Researcher: This site on a bacterial RelE/StbE family mRNA interferase, the toxin of a type II toxin-antitoxin system, sets greasy leucine and isoleucine side chains beside positively charged lysine and arginine. How does a nanobody accommodate both?

The target sequence is: MGYTEYGIVGPVMWEIYEHRRASKSLDRLPLELLKRYEKWKDIVRISGPAGLRLIKGFHDERLQGESDGHRSSRLNAQYRVIYKVQEQRVLVVIMDVTAHDYRRQ

The starting nanobody is: DVQLVESGGGLVQPGGSLRLSCAASGFTSSIYAMGWFRQAPGKEREFIGAIDYEDDSTYYEVSEKGRFTISRDNSKNTLYLQMNSLRPEDTAVYYCAALRDNPNGLFAKYWGQGTLVTVSS

Folding the sequences together gives this model.
Amino acid sequence: MGYTEYGIVGPVMWEIYEHRRASKSLDRLPLELLKRYEKWKDIVRISGPAGLRLIKGFHDERLQGESDGHRSSRLNAQYRVIYKVQEQRVLVVIMDVTAHDYRRQ
Amino acid sequence: DVQLVESGGGLVQPGGSLRLSCAASGFTSSIYAMGWFRQAPGKEREFIGAIDYEDDSTYYEVSEKGRFTISRDNSKNTLYLQMNSLRPEDTAVYYCAALRDNPNGLFAKYWGQGTLVTVSS
Repeated sequence: MGYTEYGIVGPVMWEIYEHRRASKSLDRLPLELLKRYEKWKDIVRISGPAGLRLIKGFHDERLQGESDGHRSSRLNAQYRVIYKVQEQRVLVVIMDVTAHDYRRQ
Repeated sequence: DVQLVESGGGLVQPGGSLRLSCAASGFTSSIYAMGWFRQAPGKEREFIGAIDYEDDSTYYEVSEKGRFTISRDNSKNTLYLQMNSLRPEDTAVYYCAALRDNPNGLFAKYWGQGTLVTVSS
């Protein structure tokens, strides 16, 4: 159980919405990857999506082409979180969690 | 308490170079990572690159193409951004940011006030 609802006086906390596709993928992930994913979400909630870019291991990057406006963070060598940022709503929308071998994501 | 102060911005001609500094103070616990961002008027804030304070490895947004170099001086707790081959498109306010653990084990992010870089012929 995480303190995802724990309030910190001061900075605005970001909200996260998981698209149904991402939620389905998460149901099948190993526990270690789920722990990394929960840490990823905590960083977004506390530090905002810009905080992800300060963490080397996530290799956070902007996607191009048909995925313009989306970003990718690596949870490990194989799995990535594909997400969008809705800045005016202080919201991150997780679109998919997918294996690395599908690099067209 | 915690302060990040950028300096070194100014007016420079295209093709020129500039070195920005970010002085960090008020950190009583270890800094996890520091990085540089920029924001041109009317545009989204853009990540430039960062340094991991555990192993000093640096990494950059792919689009920077090697013109910018991040380094730090651990003895002075100062982060640097060396910018070469500057173009008018590099005109922006440049910000440093720090990521730090807090006593509750949560990450906290801090921003500086920014330093303006103008590249103009």

Modeller: All structures and binding outcomes here come from computed models of the complex, not from measurements. Numbering is sequential along each chain, with no antibody scheme. At the start, the nanobody's framework and its binding loops CDR1 and CDR3 cover target Ile43, Ile46, Ala50, Leu54 and Ile55, while CDR2 meets target Arg53, Leu54 and Lys56. Each round is compared with the baseline, the best design so far, and replacements carry forward only if they rank higher.

Researcher: What does Ser57Tyr do in CDR2?

Modeller: It ranks far lower. The binder's Ser57 hydrogen-bonds to target Lys56, and with tyrosine there is no reliable model of the complex. Tyrosine also has a hydroxyl, but its ring probably carries that group too far out to make the same bond.

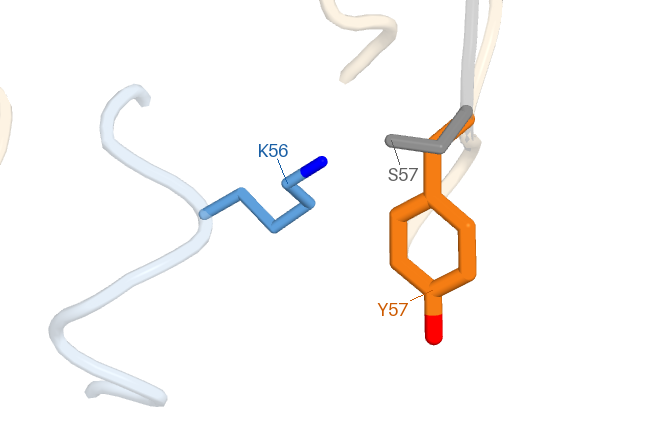
Ser57Tyr is overlaid on the baseline pose near target Lys56, with the old side chain gray, the new one orange and the target blue. Throughout, dashed lines are the polar contacts of just the one model drawn; only those that persist from model to model count as bonds in the text.

Researcher: And Asp52Phe, in the same loop?

Modeller: Predicted affinity decreases sharply. Binder Asp52 rests against target Lys56, whereas the variant cannot be placed with confidence. A small acid plausibly suits the neighborhood of that positive charge better than a large nonpolar ring does.

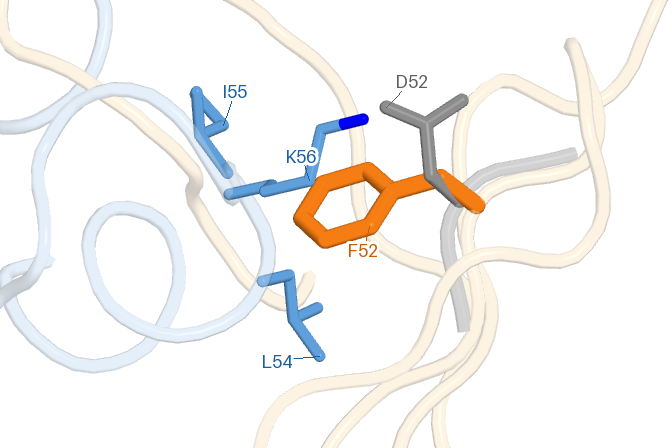
Asp52Phe is superimposed on the baseline pose beside target Leu54, Ile55 and Lys56.

Researcher: How does Tyr32Pro fare in CDR1?

Modeller: It is a much poorer predicted binder. The tyrosine lies against target Ile55, and no dependable pose emerges with proline. Proline removes the aromatic surface and restricts the backbone, and either effect could be responsible.

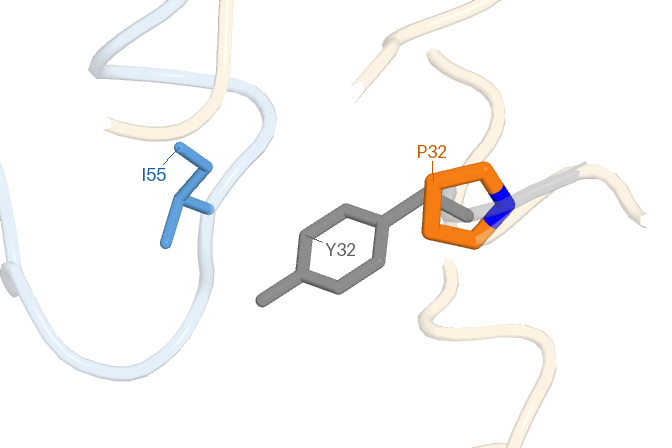
Tyr32Pro is laid onto the baseline pose next to target Ile55.

Researcher: What about Asp52Phe/Ala108Glu, which spans CDR2 and CDR3?

Modeller: The pair ranks far lower. In the baseline, binder Asp52 meets target Lys56 and binder Ala108 only grazes target Ser47. The variant's placement is uncertain. Since Asp52Phe causes a large drop alone, this round says little about the glutamate.

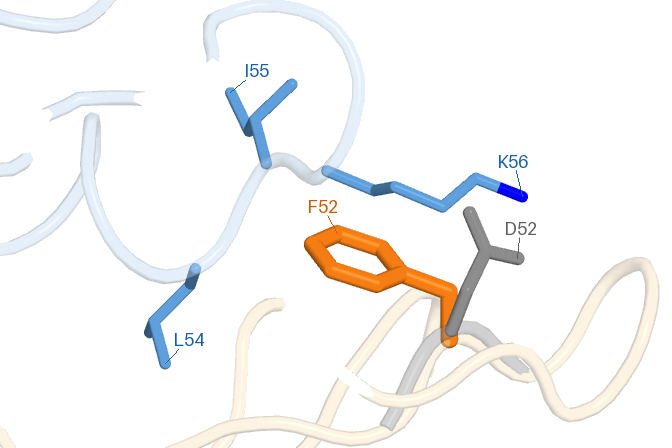
The Asp52Phe replacement is overlaid on the baseline pose with target Leu54, Ile55 and Lys56.

Researcher: What happens with Gly35Leu in CDR1?

Modeller: It is predicted to impair binding severely. The glycine makes only faint contact with target Leu54, and the leucine variant has no convincing pose. Although the nearby target surface is hydrophobic, there may be no room for a side chain this large.

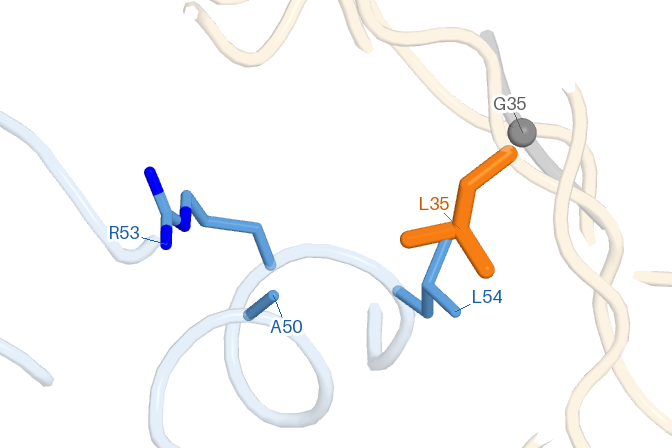
Gly35Leu is superimposed on the baseline pose near target Ala50, Arg53 and Leu54.

Researcher: How does Phe107Asn/Lys109Tyr in CDR3 compare?

Modeller: It ranks lower, so the starting design remains the baseline. Binder Phe107 lies against target Lys39 and Ile43, and its backbone hydrogen-bonds to target Ser47. Binder Lys109 bonds to that serine's backbone and also touches target Leu54. The variant gives no trustworthy pose. Losing the phenyl ring may matter, but the two effects cannot be separated.

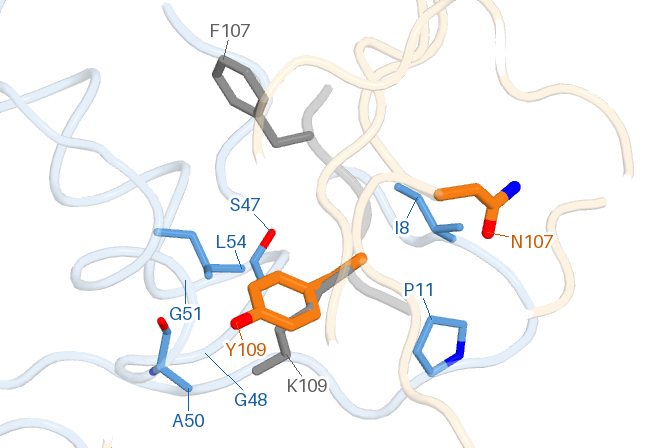
Phe107Asn/Lys109Tyr is laid onto the baseline pose, with target residues including Ser47, Ala50, Gly51 and Leu54.

Researcher: And Ala108Gln, between those positions?

Modeller: Predicted affinity increases, and Ala108Gln joins the baseline. Where alanine grazes only target Ser47, glutamine lightly brushes target Glu5, Tyr6, Ile46 and Ser47. The neighboring binder Lys109 also gains a salt bridge to target Glu5 and a hydrogen bond from its own backbone to target Ser47. The glutamine's contacts are so light that the benefit may come from how the loop settles.

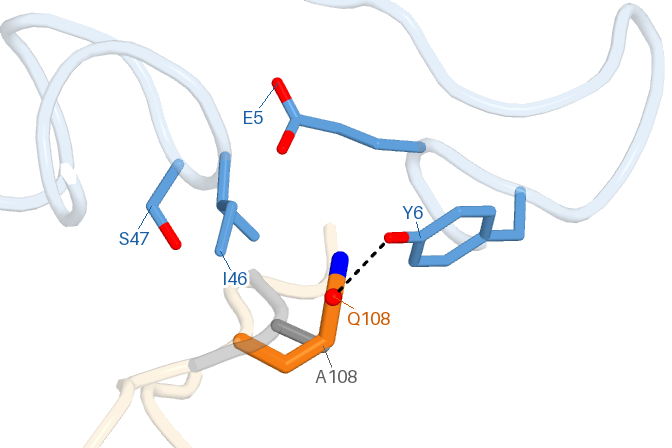
Ala108Gln appears with target Glu5, Tyr6, Ile46 and Ser47.

Researcher: What comes of Tyr53Trp/Asn104Asp?

Modeller: The ranking is essentially unchanged, and neither replacement is kept. Binder positions 53 in CDR2 and 104 in CDR3 make no persistent contact with the target before or after, which probably explains their tolerance.

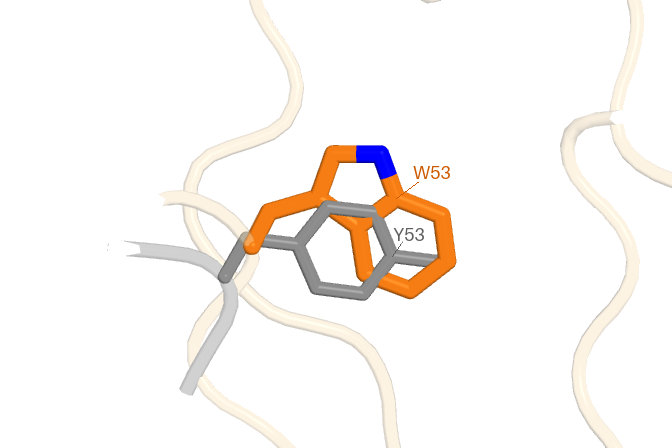
Tyr53Trp is shown with no target residue near enough to draw.

Researcher: What does Tyr110Phe do at the end of CDR3?

Modeller: Predicted affinity stays about level, so the baseline keeps tyrosine. That residue leans on target Thr4, while phenylalanine has no lasting target contact. Both the hydroxyl and this contact seem to contribute little.

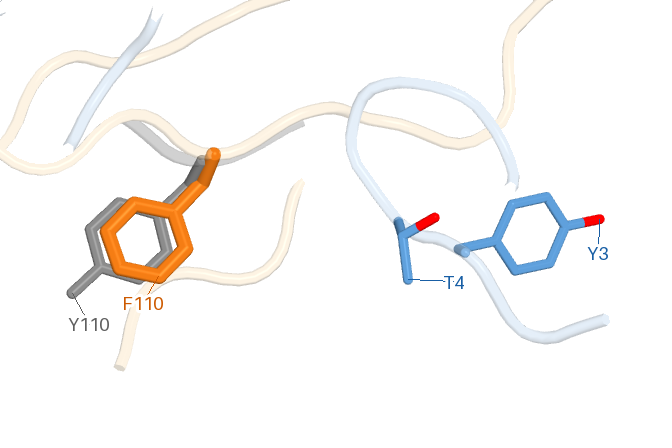
Tyr110Phe is drawn beside target Tyr3 and Thr4.

Researcher: And Leu99Gly, near the start of that loop?

Modeller: It ranks far lower. Binder Leu99 nestles against target Leu54 and Ile55, and with glycine the complex is no longer modelled reliably. Removing the side chain probably leaves a gap over those hydrophobic residues and may also loosen the loop.

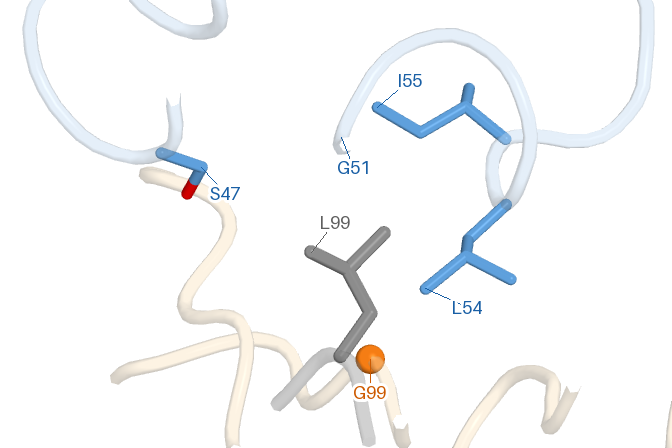
Leu99Gly is shown with target Ser47, Gly51, Leu54 and Ile55.

Researcher: How does Tyr32Leu/Phe107Ile fare across CDR1 and CDR3?

Modeller: It is a far poorer predicted binder. In the current baseline both rings touch target Ile55, and binder Phe107 also meets target Ile43 and bonds through its backbone to target Ser47. The variant has no dependable pose. Both new residues are hydrophobic, which suggests that ring size or shape matters at one or both positions.

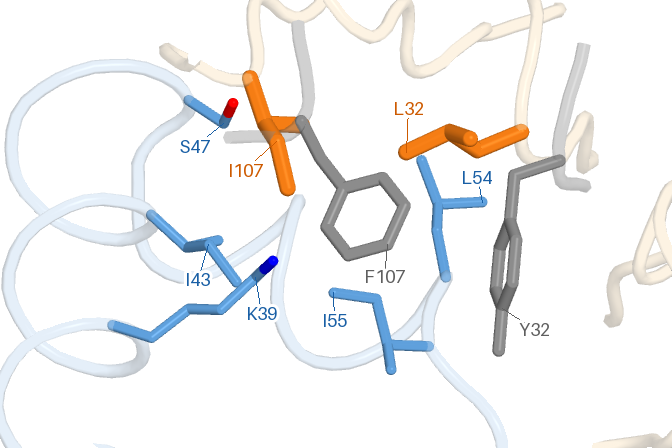
Tyr32Leu/Phe107Ile appears among target Lys39, Ile43, Ser47, Leu54 and Ile55.

Researcher: What about Phe107Glu by itself?

Modeller: Predicted affinity decreases greatly. The ring's contacts with target Ile43 and Ile55 give way to an uncertain pose. Target Lys39 is nearby, but any attraction to it probably cannot offset removing the ring and putting a charge against two isoleucines.

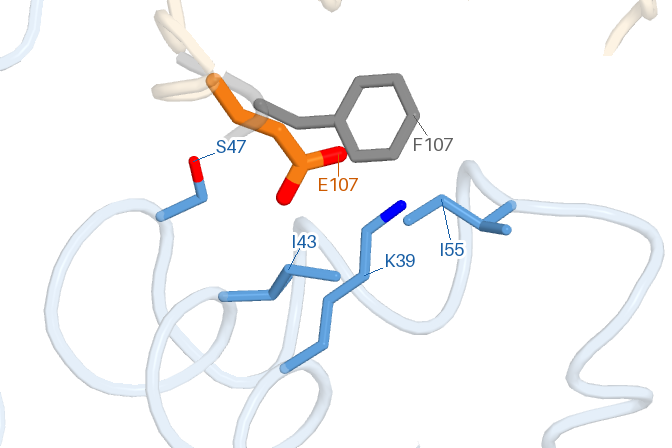
Phe107Glu is overlaid on the baseline pose with target Lys39, Ile43, Ser47 and Ile55.

Researcher: What happens with Asn104Asp/Lys109Ile in CDR3?

Modeller: The pair is predicted to improve binding greatly, and both replacements join Gln108 in the baseline. Binder residue 104 still has no steady target contact. Binder Ile109 gives up the lysine's salt bridge to target Glu5 and its bond to the backbone of target Ser47. It keeps the bond from its own backbone to that serine, along with the packing against target Ser47, Ala50 and Leu54.

A branched hydrocarbon plausibly suits this largely nonpolar patch because it avoids the cost of partly burying a charge. Isoleucine is the likelier contributor, since Asn104Asp makes no clear difference alongside Tyr53Trp, but neither replacement is tested alone.

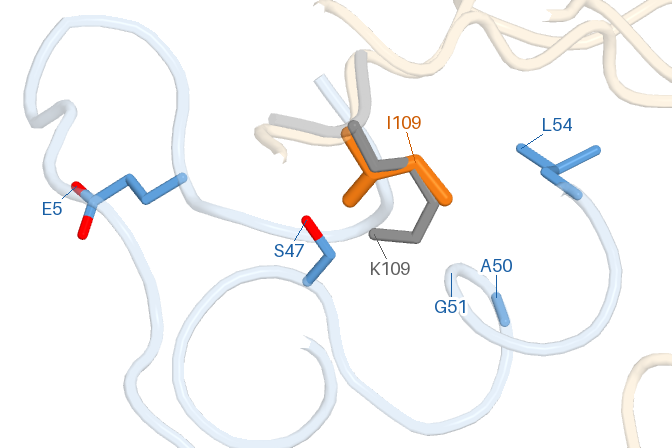
Lys109Ile is drawn with target Glu5, Ser47, Ala50, Gly51 and Leu54.

Researcher: Back in CDR2, how does Ser57Thr compare?

Modeller: It ranks about the same, and serine stays. Threonine preserves the hydrogen bond to target Lys56, consistent with this position suiting a hydroxyl close to the backbone. Binder Asp52 gains packing against that lysine, and binder Trp111 against target Gly7, without evident benefit.

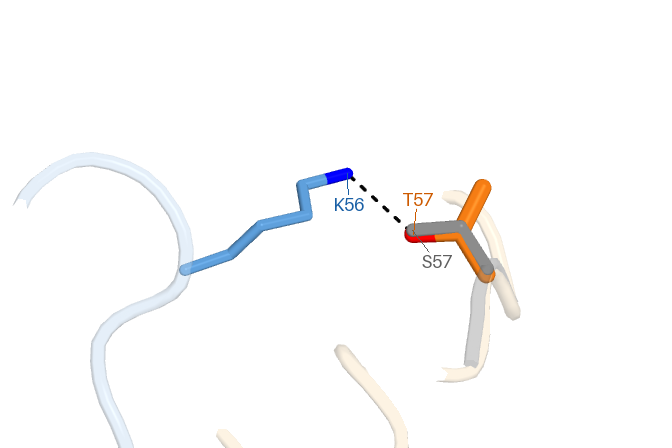
Ser57Thr is shown beside target Lys56.

Researcher: What does Leu99Tyr/Pro103Thr do in CDR3?

Modeller: It ranks far lower. Tyrosine still touches target Leu54 and Ile55, and binder residue 103 has no steady contact either way, but the nanobody shifts. New contacts appear, including a salt bridge from binder Asp101 to target Lys39. Meanwhile binder Tyr32 leaves target Ile55, binder Leu106 leaves target Ile46, and binder Tyr59 loses its bond to the backbone of target Arg53. The larger ring may force the shift, or losing proline may reshape the loop.

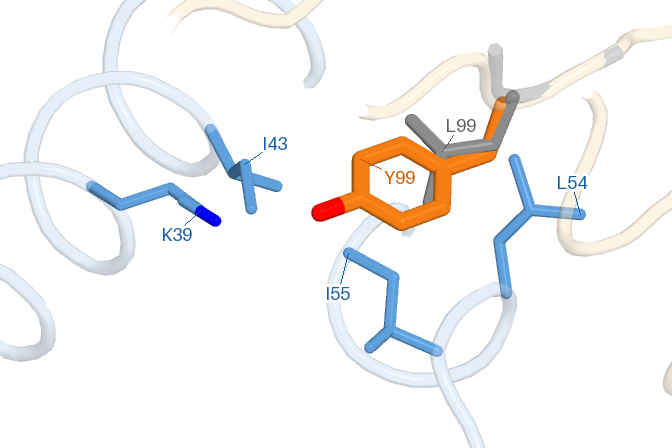
Leu99Tyr appears near target Lys39, Ile43, Leu54 and Ile55, with the baseline binder laid onto the variant's pose.

Researcher: And Ile109Val?

Modeller: It is a poorer predicted binder. Valine retains the backbone hydrogen bond to target Ser47 and the packing against target Ser47 and Leu54, but loses the packing against target Ala50. Binder Tyr59 also loses its bond to the backbone of target Arg53. With one carbon fewer, valine seems to fill the space less completely.

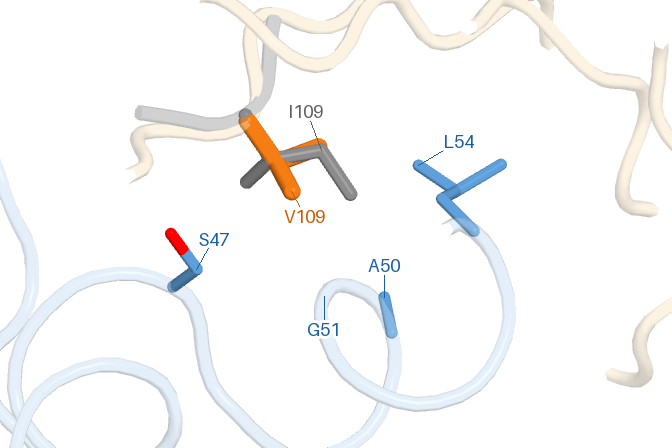
Ile109Val is drawn with target Ser47, Ala50, Gly51 and Leu54.

Researcher: What comes of Asp52Tyr/Asp55Tyr in CDR2?

Modeller: Predicted affinity decreases. Binder Asp52 only skims target Lys56 in this baseline, whereas Tyr52 lies against target Leu54, Ile55 and Lys56 and bonds to the backbone of target Arg53. At binder position 55, a salt bridge to target Lys56 becomes simple packing. Elsewhere, the gains include a salt bridge from binder Arg45 to target Glu5, but binder Tyr59 loses its bonds to the target backbone and binder Phe37 leaves target Leu54. A ring can therefore fit at position 52, yet the pair's new contacts apparently do not repay those displaced.

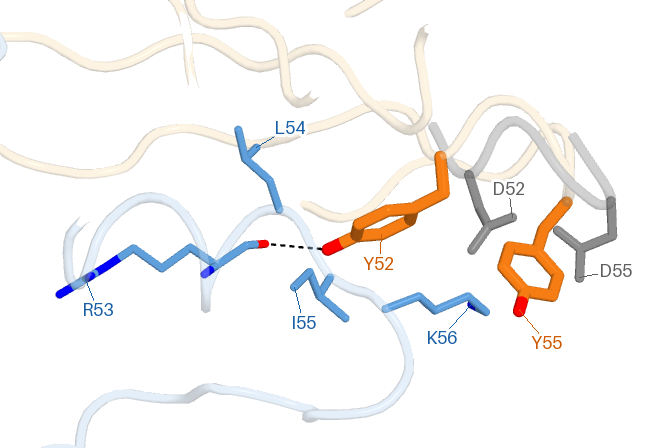
Asp52Tyr/Asp55Tyr is shown with target Arg53, Leu54, Ile55 and Lys56.

Researcher: How does Ser57Ile/Ile109Tyr fare?

Modeller: It is predicted to impair binding heavily. Lacking a hydroxyl, binder Ile57 loses the hydrogen bond to target Lys56 and hardly reaches it. Binder Tyr109 still covers target Ser47, Ala50 and Leu54, and now touches target Gly51 and bonds to its backbone. However, the backbones of binder residues 107 and 109 no longer bond to target Ser47. The ring may push CDR3 out of position, though either replacement could account for the drop.

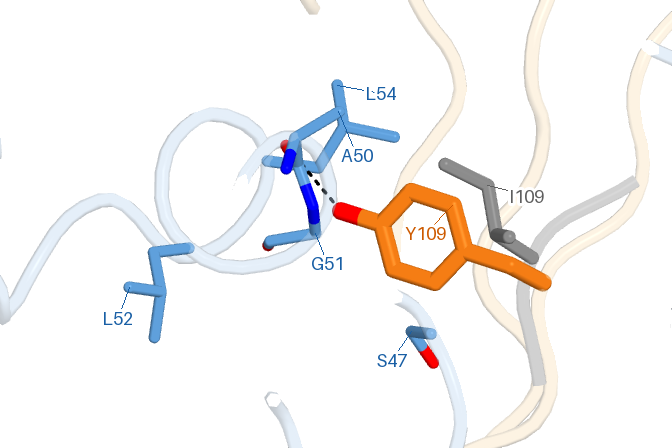
Ile109Tyr appears beside target Ser47, Ala50, Gly51, Leu52 and Leu54.

Researcher: What about Gln108Pro in CDR3?

Modeller: It ranks far lower, and glutamine stays. Binder Gln108 only brushes target Ile46 and Ser47, yet the proline variant cannot be placed reliably. Such light contacts do not explain the loss. Proline may distort the backbone between binder Phe107 and Ile109, which both bond to target Ser47.

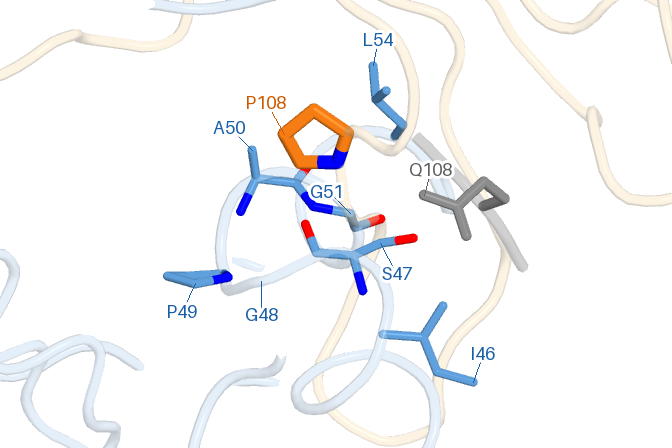
Gln108Pro is overlaid on the baseline pose, with target residues including Ile46, Ser47, Ala50 and Leu54.

Researcher: Which design ranks highest overall?

Modeller: The one carrying Asn104Asp/Ala108Gln/Lys109Ile. It ranks far above the start, and its interface is predicted with confidence.

Its sequence is: DVQLVESGGGLVQPGGSLRLSCAASGFTSSIYAMGWFRQAPGKEREFIGAIDYEDDSTYYEVSEKGRFTISRDNSKNTLYLQMNSLRPEDTAVYYCAALRDNPDGLFQIYWGQGTLVTVSS

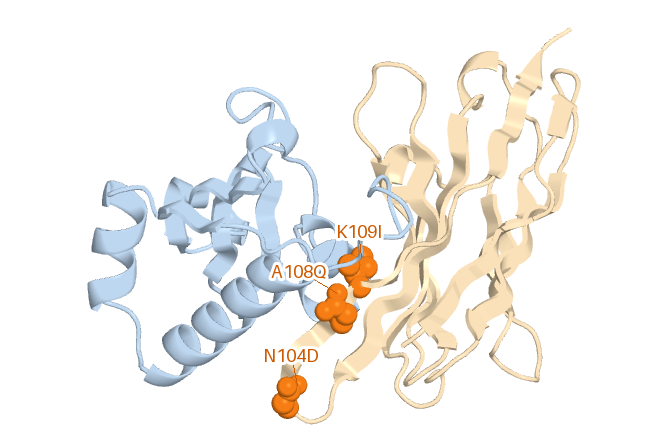
The whole final complex has the target in pale blue and the binder in pale orange, with orange spheres marking Asn104Asp/Ala108Gln/Lys109Ile.

Researcher: So what does this target want from a binder?

Modeller: The predictions favor closely fitted hydrophobic side chains over target Ala50, Leu54 and Ile55, supplied by binder Tyr32, Ala33, Phe37, Leu99, Ile109 and Trp111. Binder Leu106 and Phe107 extend that cover to target Ile46 and Ile43. At binder position 109, isoleucine is favored over valine, and the design carrying it outranks those with lysine or tyrosine. Glutamine is favored at 108, between the backbone groups that bond to target Ser47.

At the charged edge, the favored partners are polar. Binder Asp55 and a small hydroxyl residue at 57, serine or threonine, engage target Lys56. Binder Glu61 pairs with target Arg53 while binder Phe47 rests against it, and binder Tyr59 bonds to the target backbone.

The predictions argue against bulk at binder positions 35 and 57, rings in place of the CDR2 aspartates 52 and 55, proline at 32 or 108, glycine at 99 and an acid at 107. Added contacts or salt bridges do not by themselves raise predicted affinity, particularly when they come at the expense of this packing or these backbone hydrogen bonds.